# Editing a helical minibinder against bacterial ferritin

Target sequence: MLKTEMIDKLNEQMNLELYSSLLYQQMSAWCSYHSFEGAAAFLRRHAQEEMGHMQRLFDYMADTGSLPRINATESPFAEYASLDELFRATYEHEQHISQKINELAHAAMTSQDYATFNFLQWYVAEQHEEEKLFKSVIDKLSLAGNTGEGLYIIDKELSTLDAQS

Starting binder: QGESEAAIDIIFEELEELYEEQRKFYRYFYQKYQDIAENDDDDDDDTRAELEELFEEFEKQDKKYEKMFQEIYQEFQEEYEKYERNN

Structure prediction before any mutation:
């Protein structure tokens, strides 16, 4: 059974994953509004993946005898000057999530909560892949420059990027 | 059973040491970056070259730490499987 301090930390992380899902869903709306339908599809898929990340924590807490608590979230930021700015925000957000996951894994380690440390290793590996994915998008946008041709090509690539997960 | 817990605790000590080494490297990198940026002809070709070399070294070391963490996590997984079977 989980200790109270670990329950609180896991619940905070679960709600952060929920916020991530809402953030990416909001960003997808911005993309669609500005005619970036490939980016919109990519972010909608990723919003669903983040909901899965939330669900995995929810289930772990429930399976270990805790009551998961879904809290109110802040409204996601909805205004971006460009697709580049939007994707830089996604990468910064993923780096923040990675920091929080590493802090949580370290807390499990210091409390000798072996089962929770083992459970969190999936998140550690997942965040490595998330950071690589969003970094690759930023790099592609940088290569495309601010040209309509480049943005069109990148938007087409985003429509199928990571769709096979 | 008590042997598996002791083995995991040793692995956790190794992880803590590696975390500390990584944090020391990141502090070193950040200090080097600040020193180069504050010497402060940001348009200078020599400054840009120094920053490029620093970021290349950072990426190389960061990948090295990633590999070291992966190896220790694998050791943890092996010992945790023994612990789980006995508990």
């Amino acid at each position: 059974m989980l200790k109270t301090e670990m329950i609180d930390k896991l619940n905070e992380q679960m709600n952060l994953e929920l916020y991530s899902s809402l953030l990416y869903q909001q960003m997808s709306a911005w993309c669609s509004y500005h005619s970036f339908e490939g980016a919109a599809a990519f972010l909608r898929r990723h919003a669903q993946e983040e909901m899965g990340h939330m669900q995995r924590l929810f289930d772990y807490m429930a399976d270990t005898g805790s009551l998961p608590r879904i809290n109110a979230t802040e409204s996601p930021f909805a205004e971006y000057a460009s697709l580049d700015e939007l994707f830089r925000a996604t990468y910064e957000h993923e780096q923040h999530i990675s920091q929080k996951i590493n802090e949580l894994a370290h807390a499990a380690m210091t409390s000798q909560d072996y089962a929770t440390f083992n459970f969190l290793q999936w998140y550690v590996a997942e965040q490595h892949e998330e950071e690589k994915l969003f970094k690759s998008v930023i790099d592609k946008l940088s290569l495309a420059g601010n040209t309509g041709e480049g943005l069109y090509i990148i938007d087409k690539e985003l429509s199928t990027l990571d769709a096979q997960s | 059973q008590g042997e598996s817990e002791a083995a995991i605790d040793i692995i956790f000590e190794e992880l803590e040491e590696l975390y500390e080494e990584q944090r020391k490297f990141y502090r070193y990198f950040y200090q080097k970056y600040q020193d180069i940026a504050e010497n402060d002809d940001d348009d200078d070709d020599d400054t840009r070259a120094e920053l490029e070399e620093l970021f290349e070294e950072f990426e190389k070391q960061d990948k090295k730490y990633e590999k070291m963490f992966q190896e220790i996590y694998q050791e943890f997984q092996e010992e945790y499987e023994k612990y789980e079977r006995n508990n």

The target was a bacterial ferritin, an iron storage protein. The site ran from its Y91 to its L143, a largely helical surface with Q112 in a loop. The binder was an 87-residue design with two main helices, and it began without a reliable predicted position on the target.

All structures and changes in binding described here were computed, not measured in the lab. Each trial started from the best design so far, called the current lead, and was compared with it.

## 1. F12W and F76L

This pair was inferior by the score. It enlarged an aromatic side chain on the binder's first helix and replaced one on the second with leucine. Neither design docked convincingly, so contacts could not explain the difference. The starting sequence remained the current lead.

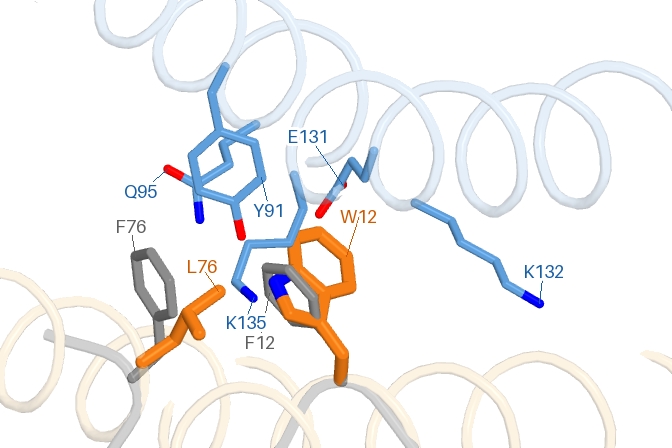
F12W and F76L near target Y91, Q95, E131, K132 and K135, with the old binder laid onto the new pose, old side chains gray, new ones orange and target residues blue. In every panel, a dashed line is a polar contact in that particular model; a bond that most other predictions lack is treated as absent in the text.

## 2. Y26Q and Y73Q

The two glutamines came out ahead in the prediction, and the binder now had a defined pose. On helix 2, Q73 packed against target Q121 and hydrogen-bonded to it, a natural pairing for two amides that can each donate and accept. On helix 1, Q26 made no consistent contact. The new bond may have helped, though so might removing either bulky tyrosine. Both edits entered the current lead.

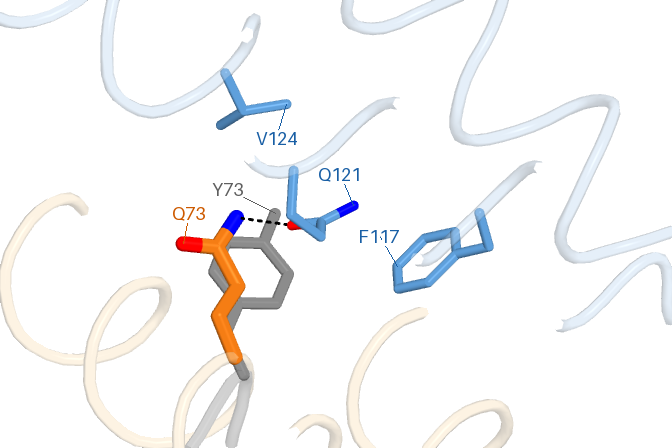
Y73Q beside target F117, Q121 and V124.

## 3. Y19T and F76H

These edits were predicted to be strongly deleterious. Binder Y19 had rested on target H106 and M109, and binder F76 on target F117 and N118. Threonine has much less reach than tyrosine, and histidine is smaller and more polar than phenylalanine. Packing may have suffered on both helices, and the pose became uncertain.

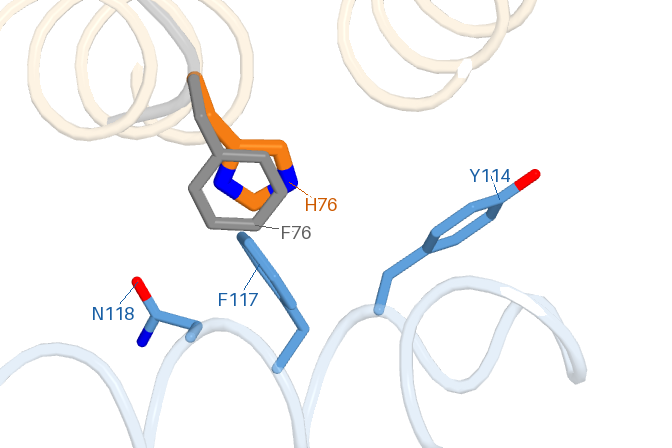
F76H overlaid on the earlier pose, with target Y114, F117 and N118.

## 4. F12P and E66P

The double proline variant fell far behind in the prediction. Binder F12 had nestled against a hydrophobic patch formed by target M109, Y114 and F117, while E66 lay against target H128. Proline lacks the backbone hydrogen that a helix needs, so the loss of reliable docking could reflect distorted helices as well as missing contacts.

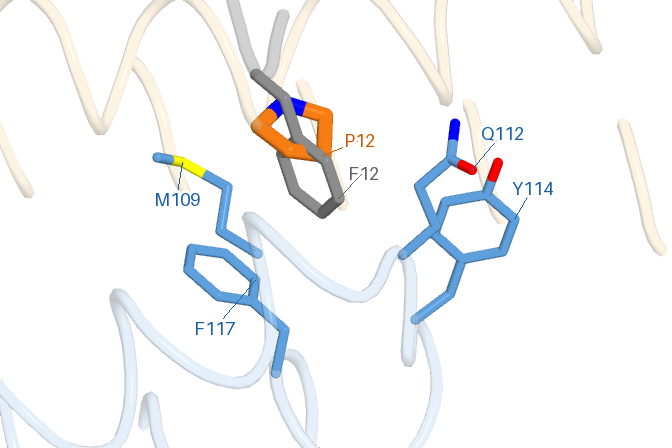
F12P placed on the earlier pose, among target M109, Q112, Y114 and F117.

## 5. I8L and F12L

Leucine at both positions was greatly inferior by the score. Binder I8 had touched target Y114, one helical turn from where F12 met the same ring and its neighbors. Both replacements were still hydrophobic, yet no dependable pose survived. Shape therefore seemed to matter here, although the trial could not show which leucine fitted poorly.

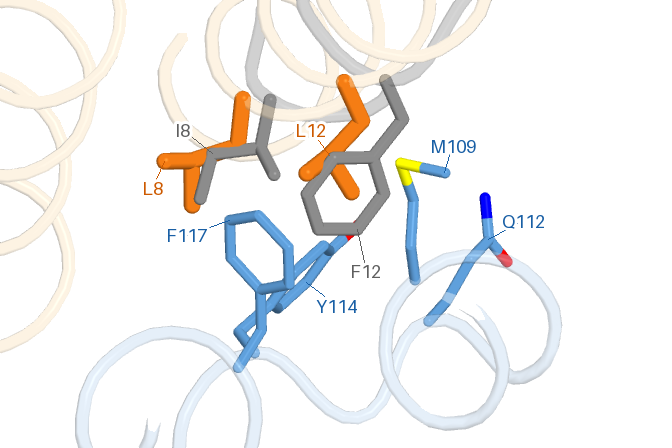
F12L and I8L with target M109, Q112, Y114 and F117.

## 6. D9Y and F76Y

The prediction put these two tyrosines far behind the current lead, with no settled placement. Binder D9 had hydrogen-bonded to target Q112 and Y114, and a long aromatic side chain probably could not reproduce the geometry of that short carboxylate. F76Y kept the ring that had met target F117 and N118 but added a hydroxyl, which would need room and a polar partner.

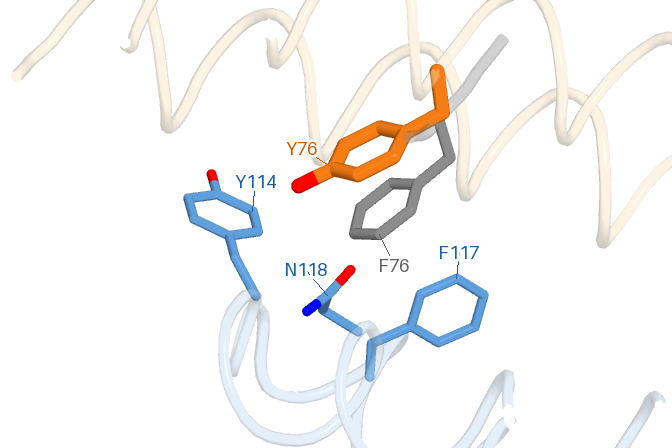
F76Y superimposed on the earlier pose, near target Y114, F117 and N118.

## 7. E66T and F76N

This combination was predicted to be highly deleterious. It shortened the binder side chain lying against target H128 and put a small amide where F76 had covered target F117 and N118. Both new residues also favor helices less than the originals. Poorer packing or a less stable second helix could explain why the model no longer placed the binder with confidence.

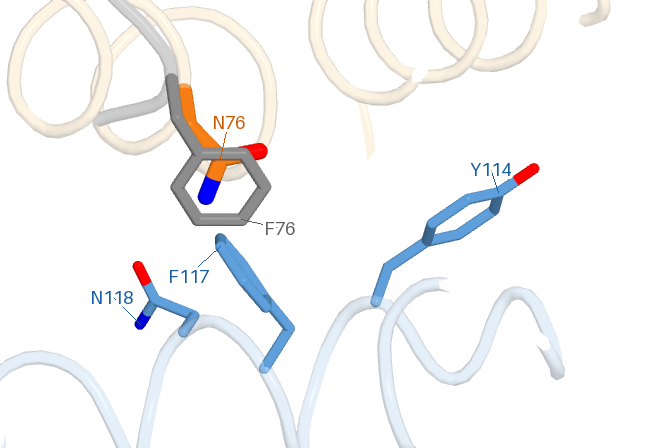
F76N alongside target Y114, F117 and N118.

## 8. I8A, D9F and F76T

By the score, the triple edit was far inferior. Alanine trimmed the side chain touching target Y114, phenylalanine could not make D9's hydrogen bonds to target Q112 and Y114, and threonine removed the ring beside target F117. Docking became unreliable, and the new phenylalanine evidently did not make up for what was removed.

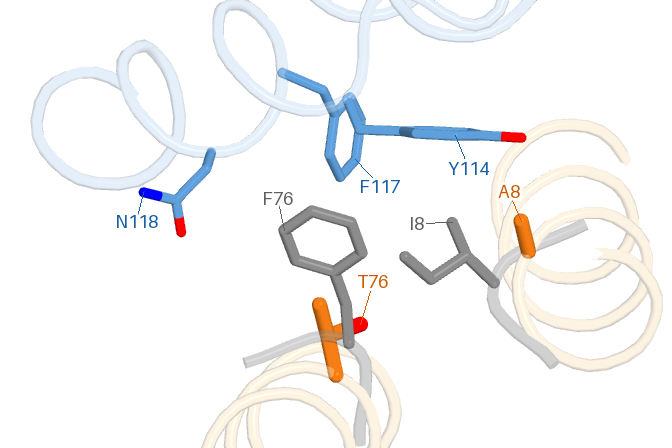
F76T and I8A mapped onto the earlier pose, with target Y114, F117 and N118.

## 9. L15I and E66I

The two isoleucines were predicted to be beneficial. Binder I15 packed on target M109 and F117, just as leucine had, and I66 took over glutamate's contact with target H128. Since the partners were unchanged, the contacts did not explain the gain. A subtly better fit at position 15 or a less polar surface against the histidine were both possible. The current lead took on both edits.

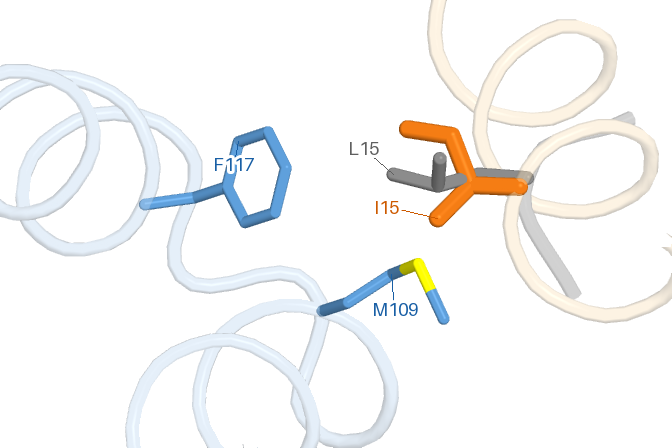
L15I next to target M109 and F117.

## 10. E16R and Y83N

This variant came out far behind in the prediction and lacked a trustworthy pose. Binder E16 had hydrogen-bonded to target H106 and leaned on M109. Arginine reversed the charge and replaced a hydrogen bond acceptor with a donor, which may have suited the histidine poorly. Meanwhile, Y83N removed a ring that had packed on target Y114 from helix 2.

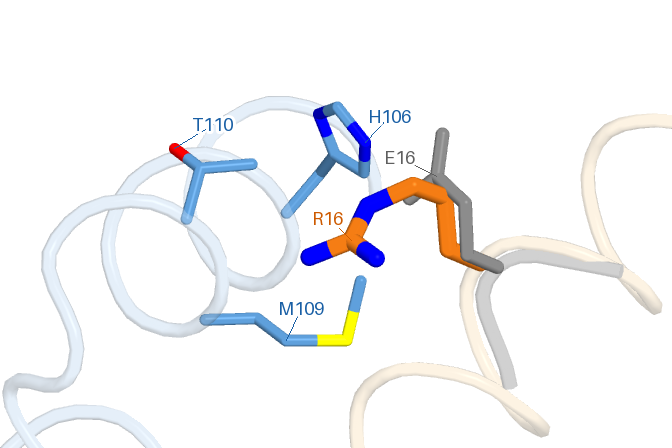
E16R set onto the earlier pose, beside target H106, M109 and T110.

## 11. Y19D, F76V and Y80A

Together these were predicted to be severely deleterious. Three binder rings disappeared at once: Y19 from target H106 and M109, F76 from F117 and N118, and Y80 from Y114, A115 and N118. The small replacements probably left much of that surface uncovered, with aspartate also bringing a charge close to methionine. No clear binding position remained.

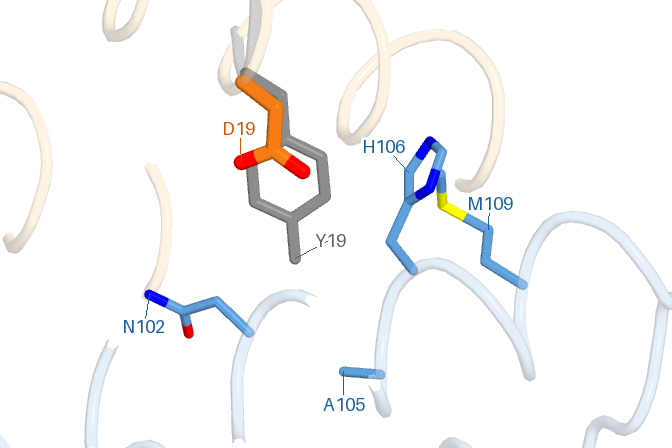
Y19D overlaid on the earlier pose, with target N102, A105, H106 and M109.

## 12. F12Y, Y19L and Y80W

These substitutions were much inferior by the score. All three kept substantial side chains, yet the pose was no longer well defined. Y12 brought a hydroxyl to the target's M109, Y114 and F117 patch, L19 offered no ring to H106, and W80 needed more space near Y114, A115 and N118. Any of these could have spoiled a close fit.

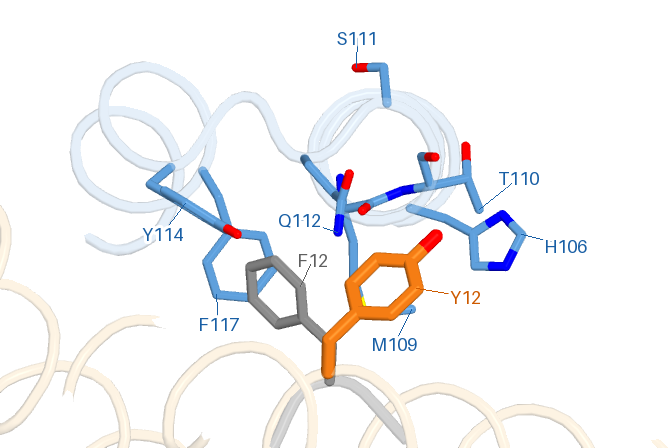
F12Y placed on the earlier pose, near target H106, M109, Q112, Y114 and F117.

## 13. E5D, F12H and I15S

The prediction placed this trio a long way behind. Binder F12 and I15 had both packed on target M109 and F117, so histidine and serine made a hydrophobic contact surface considerably more polar. That was a plausible reason for the loss of a convincing pose, though E5D also shortened a side chain that had touched target Y114.

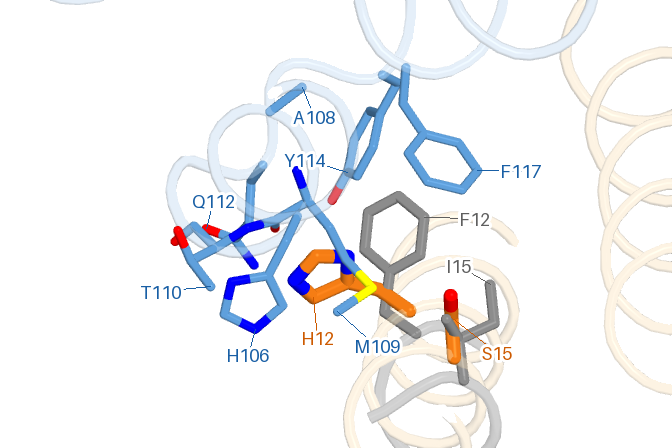
F12H and I15S superimposed on the earlier pose, around target H106, M109, Y114 and F117.

## 14. F76H and Y83F

This pair was predicted to be very deleterious, and the binder's placement became uncertain. Y83F removed only a hydroxyl and kept the ring that had met target Y114. F76H again put a polar ring where phenylalanine had met target F117 and N118. Its presence in trial 3 as well made it the likelier cause, but it was not tested alone.

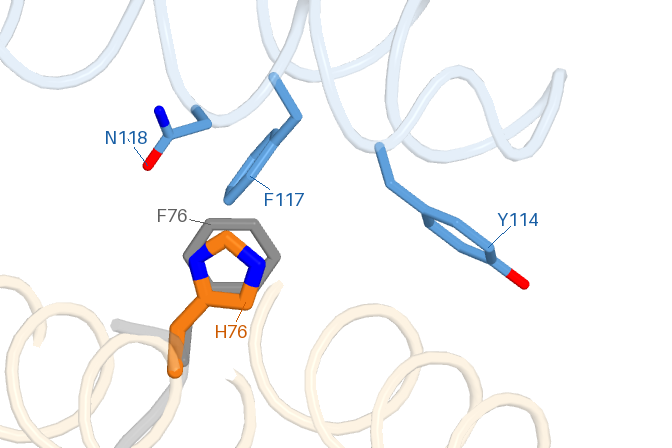
F76H mapped onto the earlier pose, beside target Y114, F117 and N118.

## 15. E38A and Y80L

The variant was far inferior by the score and did not dock reliably. Binder E38 had no regular partner on the target, whereas Y80 had spanned target Y114, A115 and N118. The simplest reading was that leucine could not replace that broad, flat ring, although an indirect effect of E38A could not be excluded.

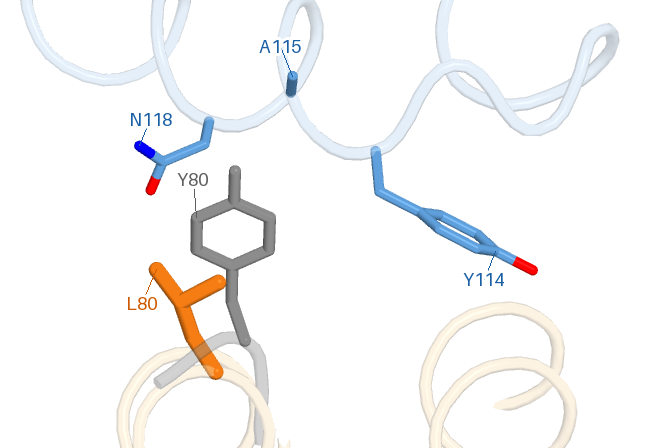
Y80L set onto the earlier pose, with target Y114, A115 and N118.

## 16. I15A and Y19S

The two smaller residues trailed by a wide margin in the prediction. Binder I15 and Y19, one turn apart, had together covered target H106, M109 and F117. Alanine and serine probably could not reach across the same gap, and the model found no secure pose. The design from trial 9 remained the current lead.

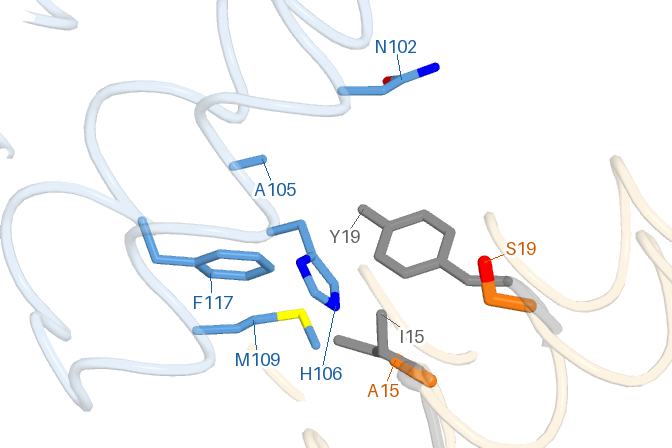
Y19S and I15A near target N102, A105, H106, M109 and F117.

## 17. I10A, F12M and Y30D

These three edits came out far ahead in the prediction. Binder Y30 had made no lasting target contact, but D30 hydrogen-bonded to target Y91 and Q95, packed on Y91 and formed a salt bridge with K135. A carboxylate suits such a cluster of donors with a positive charge nearby. M12, flexible and still hydrophobic, kept phenylalanine's contacts with target M109, Y114 and F117. Position 10 had no consistent contact before or after.

The pose also shifted. Binder Y19 left target H106 and M109 and reached V124, while I15 lost touch with M109. Binder Q22 gained packing on target H128, as did D9 on Y114. The polar network around D30 was an appealing explanation for the gain, but no variant separated the three edits. All were carried into the current lead.

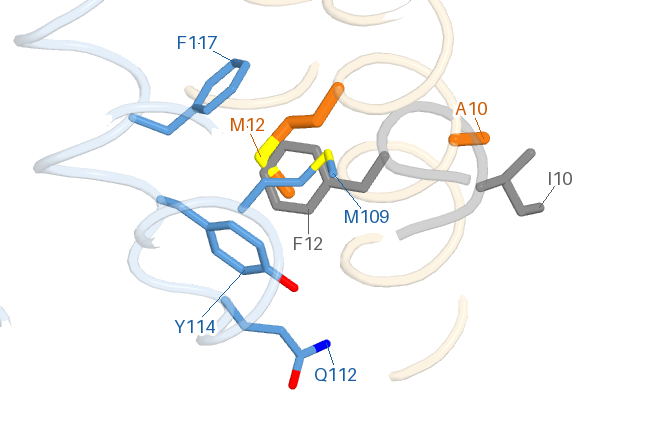
F12M and I10A with target M109, Q112, Y114 and F117.

## 18. E5M, E16D and Y33A

This set was predicted to be about neutral. Binder M5 packed on target Y114, which glutamate had only grazed. D16 kept the hydrogen bond to target H106 and the contact with M109 but no longer packed on the histidine, and A33 lost tyrosine's hydrogen bond to target S142.

Elsewhere, binder R48 bonded to the backbone of target L143, and E52 and F55 packed on that leucine. Packing was lost between binder F29 and target K135, and between binder D62 and target K132. Gains and losses may have canceled, and the edits were not kept.

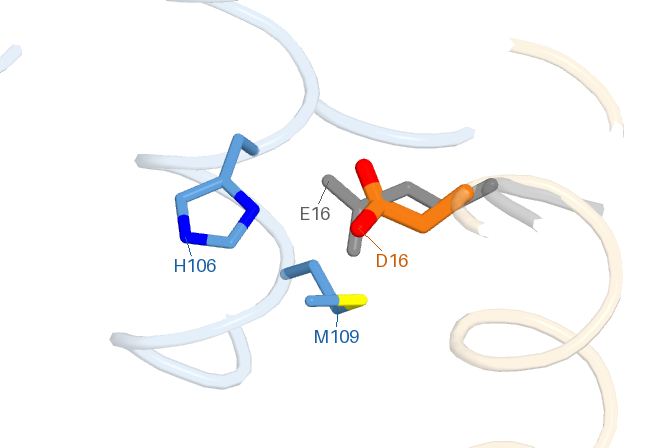
E16D beside target H106 and M109.

## What this target wants from a binder

The best design came from trial 17 and was far superior to the start by the score, with a confidently modelled interface. It carried I10A, F12M, L15I, Y26Q, Y30D, E66I and Y73Q.

Final binder: QGESEAAIDAIMEEIEELYEEQRKFQRYFDQKYQDIAENDDDDDDDTRAELEELFEEFEKQDKKYIKMFQEIQQEFQEEYEKYERNN

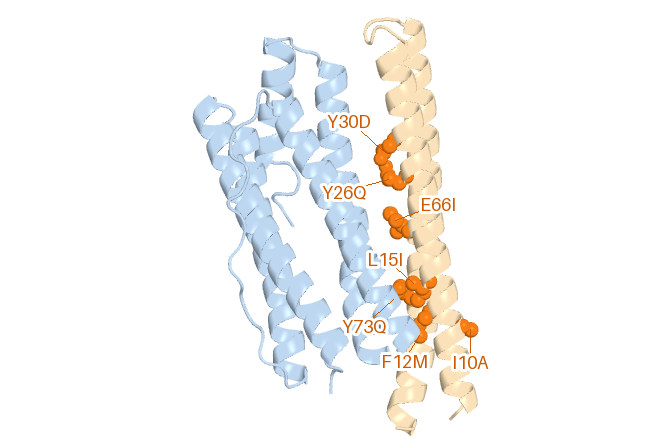
The final complex, with the target pale blue, the binder pale orange and side chains that differ from the start shown as orange spheres.

The predictions favored well-fitted hydrophobic cover for target M109, Y114 and F117. Helix 1 supplied it through I8, M12 and I15, and helix 2 through aromatic F76, Y80 and Y83, which between them also reached target A115 and N118. Further along, binder Y19 and F69 packed on target V124, and Q22 and Y65 on H128.

Around this packing, the favored design matched polar groups to specific partners. Acidic binder residues paired with target donors: D9 with Q112 and Y114, E16 with H106, D62 with H128 and K132, and D30 with Y91, Q95 and K135. Binder glutamines 26, 73 and 77 hydrogen-bonded to target Y91, Q121 and N118 respectively, and binder R23 formed a salt bridge with target E131.

The predictions disfavored variants with helical prolines, aromatics in place of D9, arginine in place of E16, or small or polar residues at binder positions 12, 15, 19, 76 and 80. Even conservative swaps often fared badly, and every variant that replaced F76 or Y80 fell behind. Because edits always came in groups, these preferences remain inferences, but they favor preserving the fit around target Y114 and F117 while giving nearby polar residues complementary partners.